# Mutating a nanobody against an archaeal RNA-binding protein

Our target is an RNA-binding protein from a Thermoprotei archaeon: MPKISKLWAEIEATVRIGKKGLSENIINEIKNQLKSRGVVKIKVLRNYAEATPNFDRFRFAEEIAEKTESVLLGVRGRCILLAEKKYALKLKPKSRKRRRR

Our starting nanobody, numbered sequentially along its chain, is: EVQLVESGGGLVQAGGSLGLSCSASGLTFSSYNTGWYRQAPGKQREFVARIERDGDTDYADTVKGRFTISRDNAKNTVYLQMNSLKPEDTAVYYCSSASIFGPPYWGQGTLVTVSS

The structures and binding effects we discuss may be plausible, but all are computed rather than measured.

## R50I + I100L

We begin with R50I + I100L. The binder's Arg50, in CDR2, hydrogen-bonds to the target's Lys35 backbone and forms a salt bridge with its Glu84. Ile100, in CDR3, rests against target Pro2 and Tyr87 and hydrogen-bonds through its backbone to target Arg37.

The predicted effect is strongly negative, and no reliable pose emerges. Losing arginine's polar contacts is a likely cause, though either mutation could contribute.

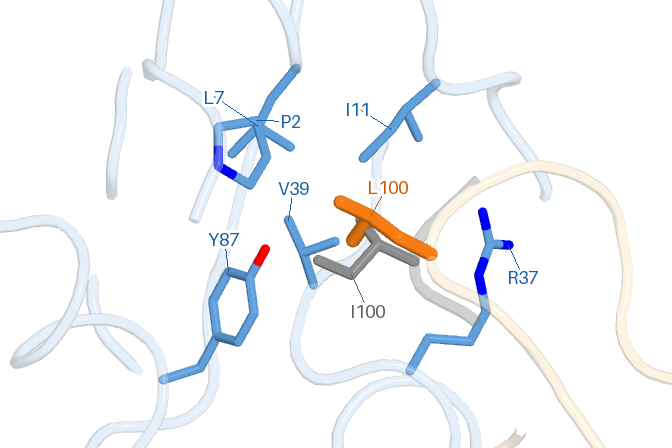
I100L, old side chain gray and new orange, with target residues including Pro2, Arg37 and Tyr87 in blue. Each close-up shows one of several predicted models, with close polar atoms joined by dashes; the discussion ignores those that don't recur across predictions.

## D56E + A98Y

Our template, the best design so far, is still the original. D56E + A98Y changes CDR2's Asp56, which pairs with target Lys86, and CDR3's Ala98, which sits against target Ser36.

This step is expected to hurt badly. The binder's placement becomes uncertain, perhaps because tyrosine needs more room than alanine leaves.

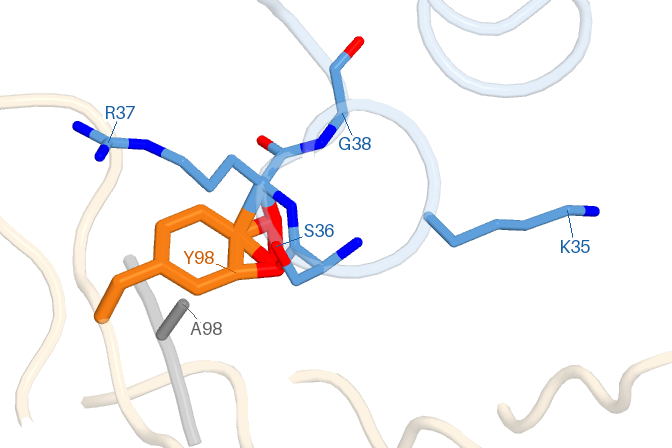
A98Y beside target Lys35, Ser36, Arg37 and Gly38.

## D54I

Now take D54I, where CDR2's Asp54 only grazes target Lys90.

Predicted binding is essentially unchanged, and we keep the template. Isoleucine finds no lasting contact, suggesting a peripheral position.

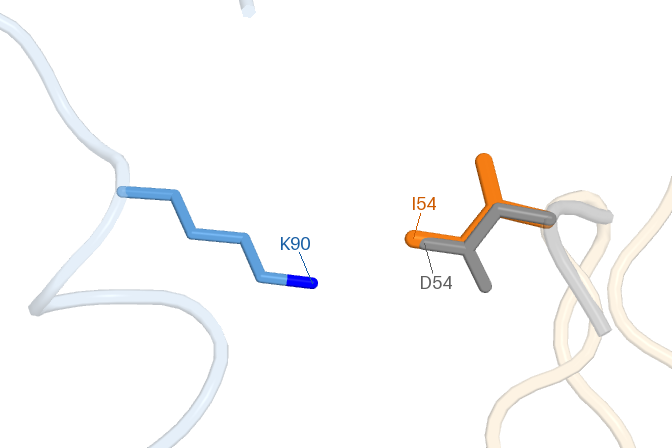
D54I with target Lys90.

## R50D

R50D reverses the charge of the binder arginine that reaches target Lys35 and Glu84.

The mutation is predicted to destabilize the complex severely. We have no dependable pose, but aspartate probably falls short of the Lys35 backbone and repels Glu84.

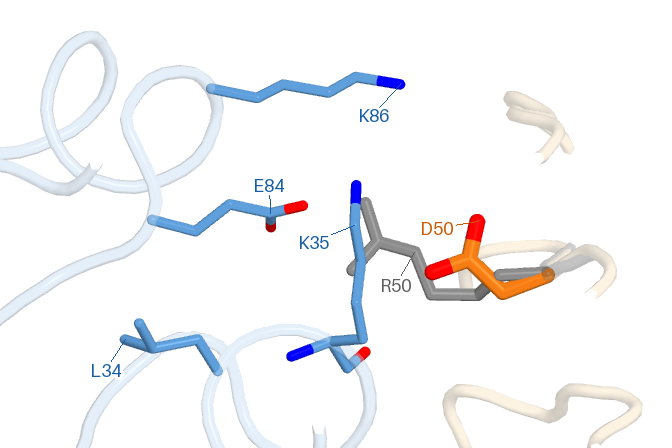
R50D overlaid on the template's pose, near target Lys35, Glu84 and Lys86.

## A98G + I100G

A98G + I100G removes two CDR3 side chains: Ala98, against target Ser36, and Ile100, against target Pro2 and Tyr87.

Together they are predicted to weaken binding. The pose is unresolved; glycines may both reduce packing and loosen the loop.

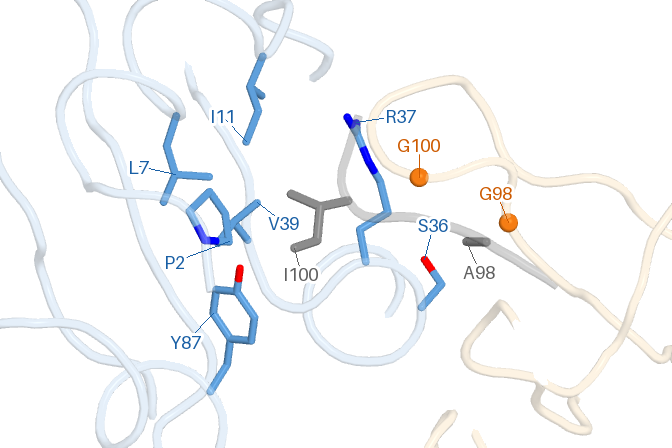
A98G + I100G overlaid on the template's pose, near target Pro2, Ser36 and Tyr87.

## E52L + P104A

Next comes E52L + P104A. CDR2's Glu52 forms salt bridges with target Lys86 and Lys90, while CDR3's Pro104 brushes target Ser36.

The predicted effect is positive, so this becomes our template. Leu52 lightly touches target Lys86, and Ala104 target Arg37. Binder Asp54 picks up the Lys90 salt bridge, while framework Tyr37 loses its hydrogen bond to the target's Ser36 backbone. Perhaps the acidic CDR2 can spare a charge, but we cannot separate the mutations.

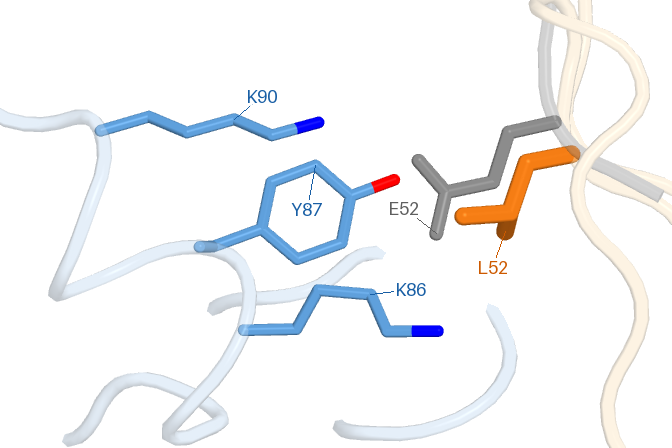
E52L with target Lys86, Tyr87 and Lys90.

## R50I + F101M

With R50I + F101M, we change binder Arg50, still holding target Lys35 and Glu84, and CDR3's Phe101, nestled among target Pro2, Lys6, Leu7, Glu10 and Ile11.

This pair is predicted to impair binding sharply. Ile50 merely skims target Lys35 and Ser36, and Met101 retains only Glu10. The binder also loses Asp56's salt bridge and Ile100's backbone hydrogen bond. Both loops appear to lose their grip.

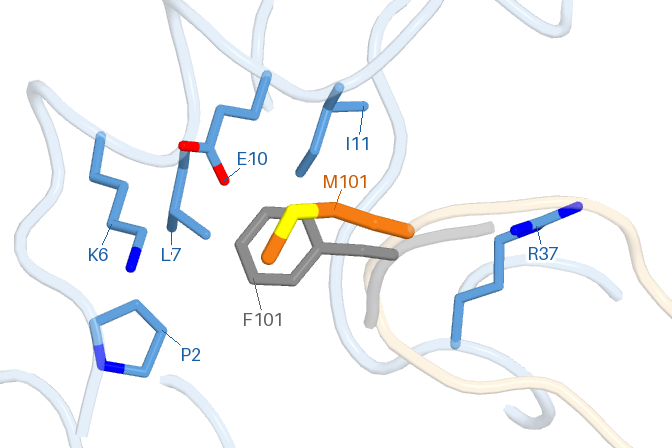
F101M among target Pro2, Leu7, Glu10 and Ile11.

## D58I

Consider D58I. CDR2's Asp58 currently lies near a like charge, target Glu84.

The predicted effect is large and negative, leaving no trustworthy pose. The template's contacts don't explain this, although Asp58 pairs with target Lys35 in the starting design, hinting that its charge matters.

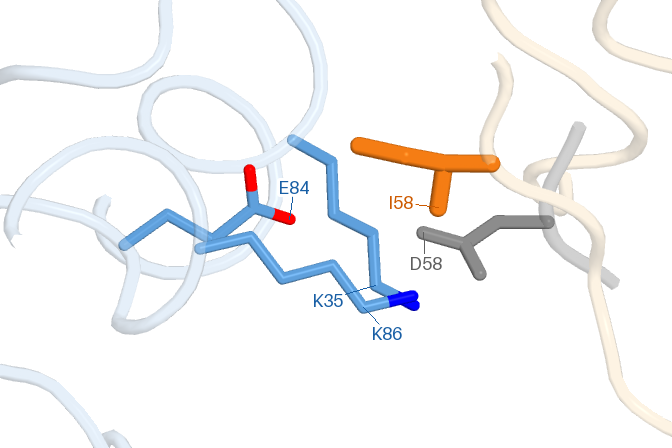
D58I near target Lys35, Glu84 and Lys86.

## S99W + A104Y

S99W + A104Y puts aromatics in place of CDR3's Ser99 and Ala104, each in faint contact with target Arg37.

We expect this to hurt considerably. No convincing arrangement appears, possibly because one or both rings crowd the loop around that arginine.

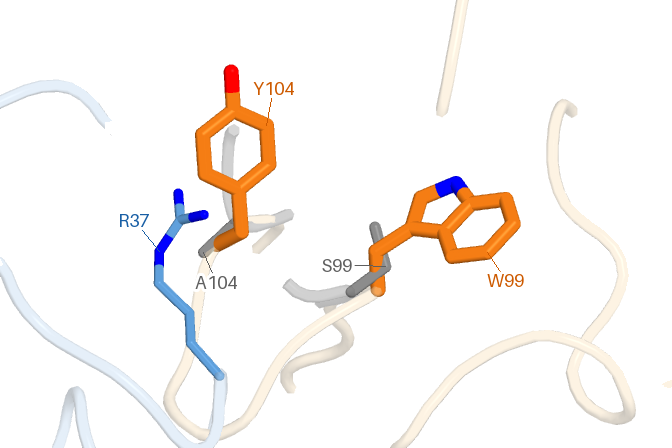
S99W + A104Y overlaid on the template's pose, beside target Arg37.

## R50Y + F101Y

R50Y + F101Y replaces binder Arg50, partner of target Lys35 and Glu84, and binder Phe101, which lies against the target's N-terminal stretch.

Binding is predicted to weaken greatly, and the pose is uncertain. Losing arginine's salt bridge may contribute, but so may the hydroxyl at 101.

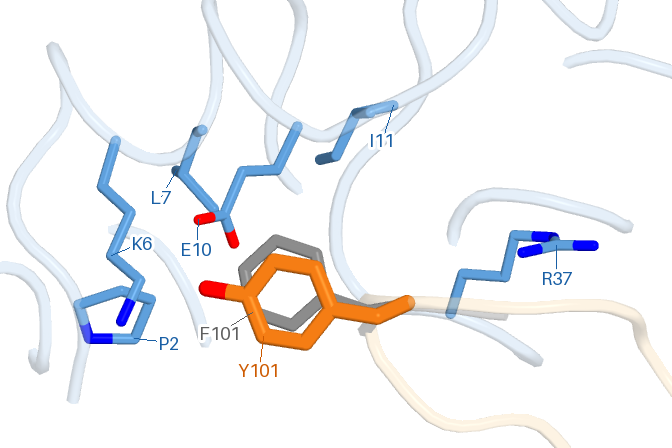
F101Y in the double mutant, with target Pro2, Leu7 and Ile11.

## F101Y

What about F101Y alone? It adds a hydroxyl to the binder ring touching target Pro2, Lys6, Leu7, Glu10 and Ile11.

It is predicted to impair binding, though less than the double mutation. Tyr101 gives up target Pro2 and Lys6, and binder Ile100 also loses Pro2. The hydroxyl probably fits this partly hydrophobic patch poorly.

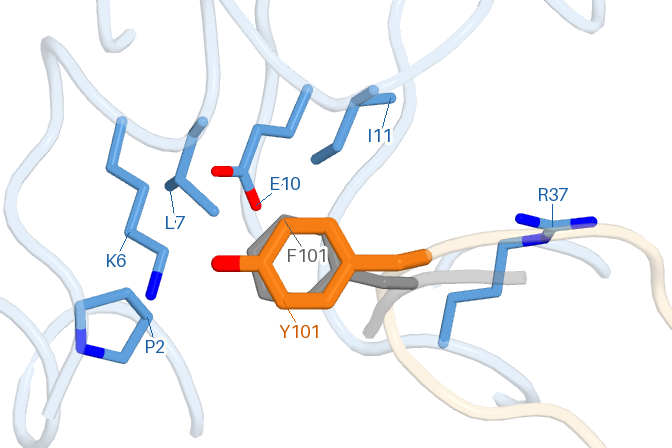
F101Y alone, with target Pro2, Lys6, Leu7, Glu10 and Ile11.

## S99L + I100P

We stay in CDR3 for S99L + I100P. Ser99 grazes target Arg37; Ile100 hydrogen-bonds to it through the backbone and touches target Pro2 and Ile11.

This step is predicted to stabilize the complex, and we carry both mutations forward. Leu99 now supplies the backbone bond, Pro100 leans on target Tyr87, and binder Tyr37 regains its bond to target Ser36. The pair may set a more suitable loop shape.

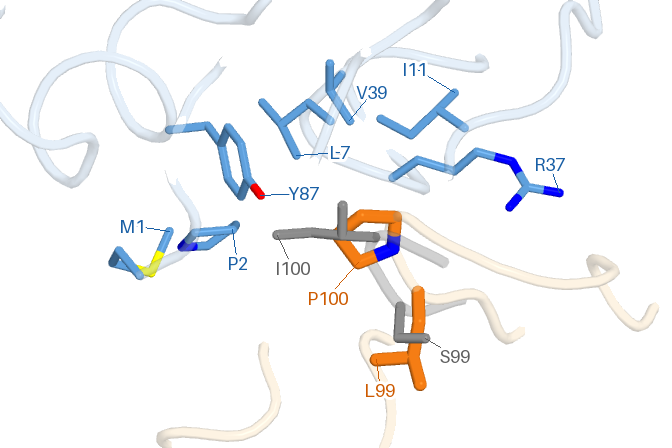
S99L + I100P with target Pro2, Ile11, Arg37 and Tyr87.

## S31N

S31N takes us to CDR1, where Ser31 has no persistent target contact.

The predicted effect is about neutral, so the template stands. Asn31 finds no partner either, which probably explains why.

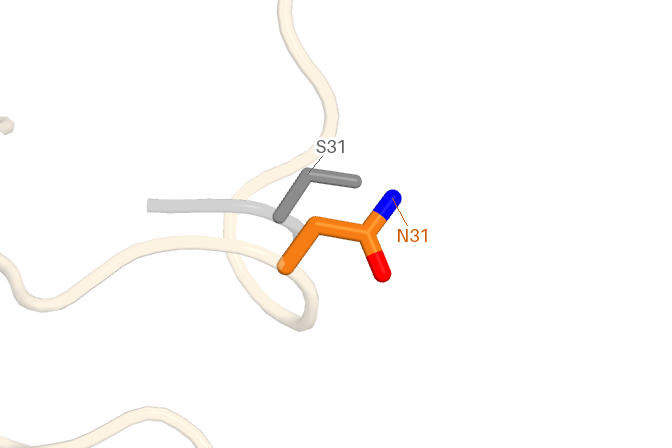
S31N, with no target residue close enough to draw.

## R53T

R53T changes CDR2's Arg53, also without a persistent target contact.

The mutation is predicted to improve binding and joins the template. Thr53 gains no partner, but its surroundings shift. Binder Asn33 hydrogen-bonds to target Tyr87, while binder Arg50 and Leu52 settle against target Lys35 and Lys86, respectively. The binder loses Asp54's salt bridge, Ala98's packing and Leu99's backbone bond. The benefit seems indirect, perhaps from less positive charge near a lysine-rich surface.

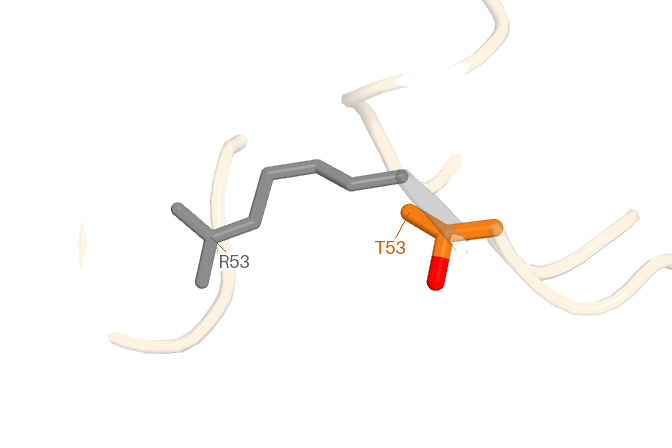
R53T, with no target residue within drawing range.

## R50K + D56E

R50K + D56E preserves both charges. Binder Arg50 engages target Lys35 and Glu84, and binder Asp56 pairs with target Lys86.

The combination is predicted to destabilize the complex markedly. Without a reliable pose, we can only infer that reach and hydrogen-bond geometry matter at one or both positions.

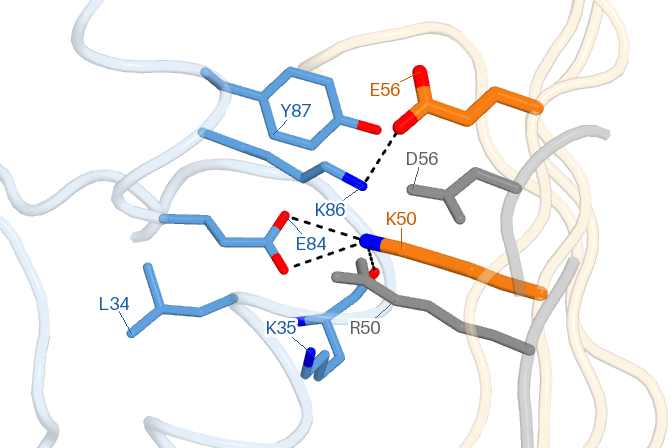
R50K + D56E with target Lys35, Glu84 and Lys86.

## G102Y

G102Y adds a ring at CDR3's Gly102, whose backbone hydrogen-bonds to target Arg37.

It is expected to hurt a great deal. That bond survives, but binder Ala104 loses its packing against Arg37. This hardly explains so large an effect; the loop may need glycine's small size or backbone freedom.

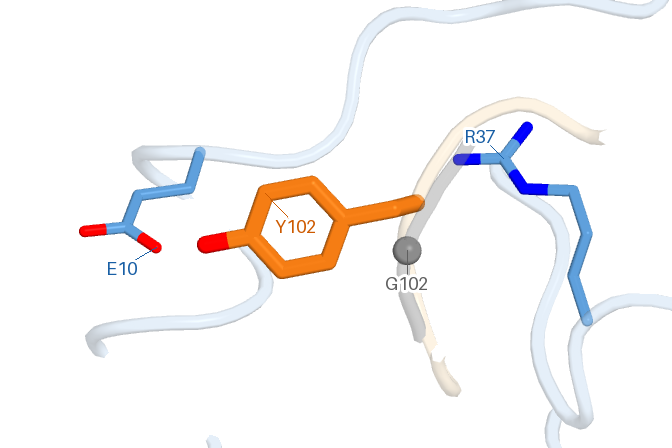
G102Y with target Glu10 and Arg37.

## N33D + F101I

N33D + F101I changes CDR1's Asn33, hydrogen-bonded to target Tyr87, and CDR3's Phe101. That ring now sits among target Met1, Pro2, Leu7, Gly38, Val39, Tyr87 and Leu91, with a backbone-to-backbone bond to Arg37.

The predicted effect is heavily negative. Asp33 loses its contact, Ile101 touches only target Pro2, Lys6, Leu7 and Glu10, and binder Ala104 no longer rests against Arg37. Isoleucine may underfill the pocket, though aspartate could share the blame.

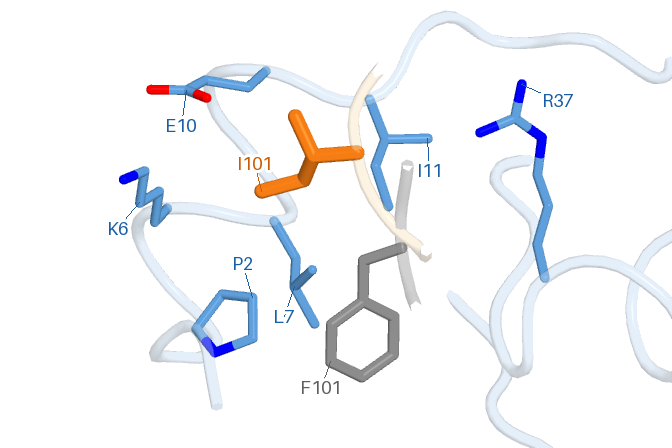
F101I with the old binder overlaid on the new pose, near target Pro2, Lys6, Leu7 and Glu10.

## What this target wants

The best design carries E52L + R53T + S99L + I100P + P104A and is predicted to bind far better than the start, with a confidently modelled interface: EVQLVESGGGLVQAGGSLGLSCSASGLTFSSYNTGWYRQAPGKQREFVARILTDGDTDYADTVKGRFTISRDNAKNTVYLQMNSLKPEDTAVYYCSSALPFGPAYWGQGTLVTVSS

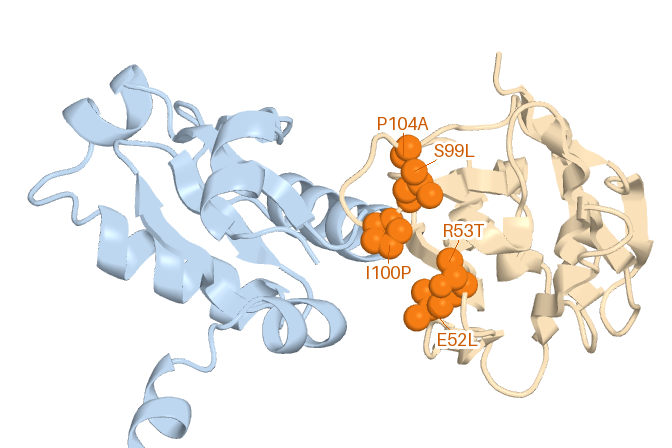
The final complex, target pale blue and binder pale orange, with mutated side chains as orange spheres.

In CDR2, the predictions favor arginine at 50, reaching the target's Glu84 and Lys35 backbone. Every replacement fares much worse, although only aspartate is tested alone. They also favor aspartates at 56 and 58, facing target Lys86 and Lys35, with the evidence for 56 coming only from paired mutations. Leucine is accommodated at 52, and threonine is preferred to arginine at 53.

In CDR3, they favor phenylalanine at 101, in the hydrophobic pocket around target Pro2, Leu7, Val39 and Tyr87. Around it, the binder's Leu99 and Pro100 help as a pair, while its Gly102 backbone and Ala104 meet target Arg37. CDR1's Asn33 adds a hydrogen bond to target Tyr87. Framework Tyr37, Gln44, Arg45 and Phe47, never mutated here, line the target helix from Asn25 to Ser36.

The predictions argue against replacing binder Arg50 or Phe101, making 58 hydrophobic, or stripping 98 and 100 to glycine together. They also discourage bulky aromatics at 102 and, on paired evidence, at 98, 99 and 104.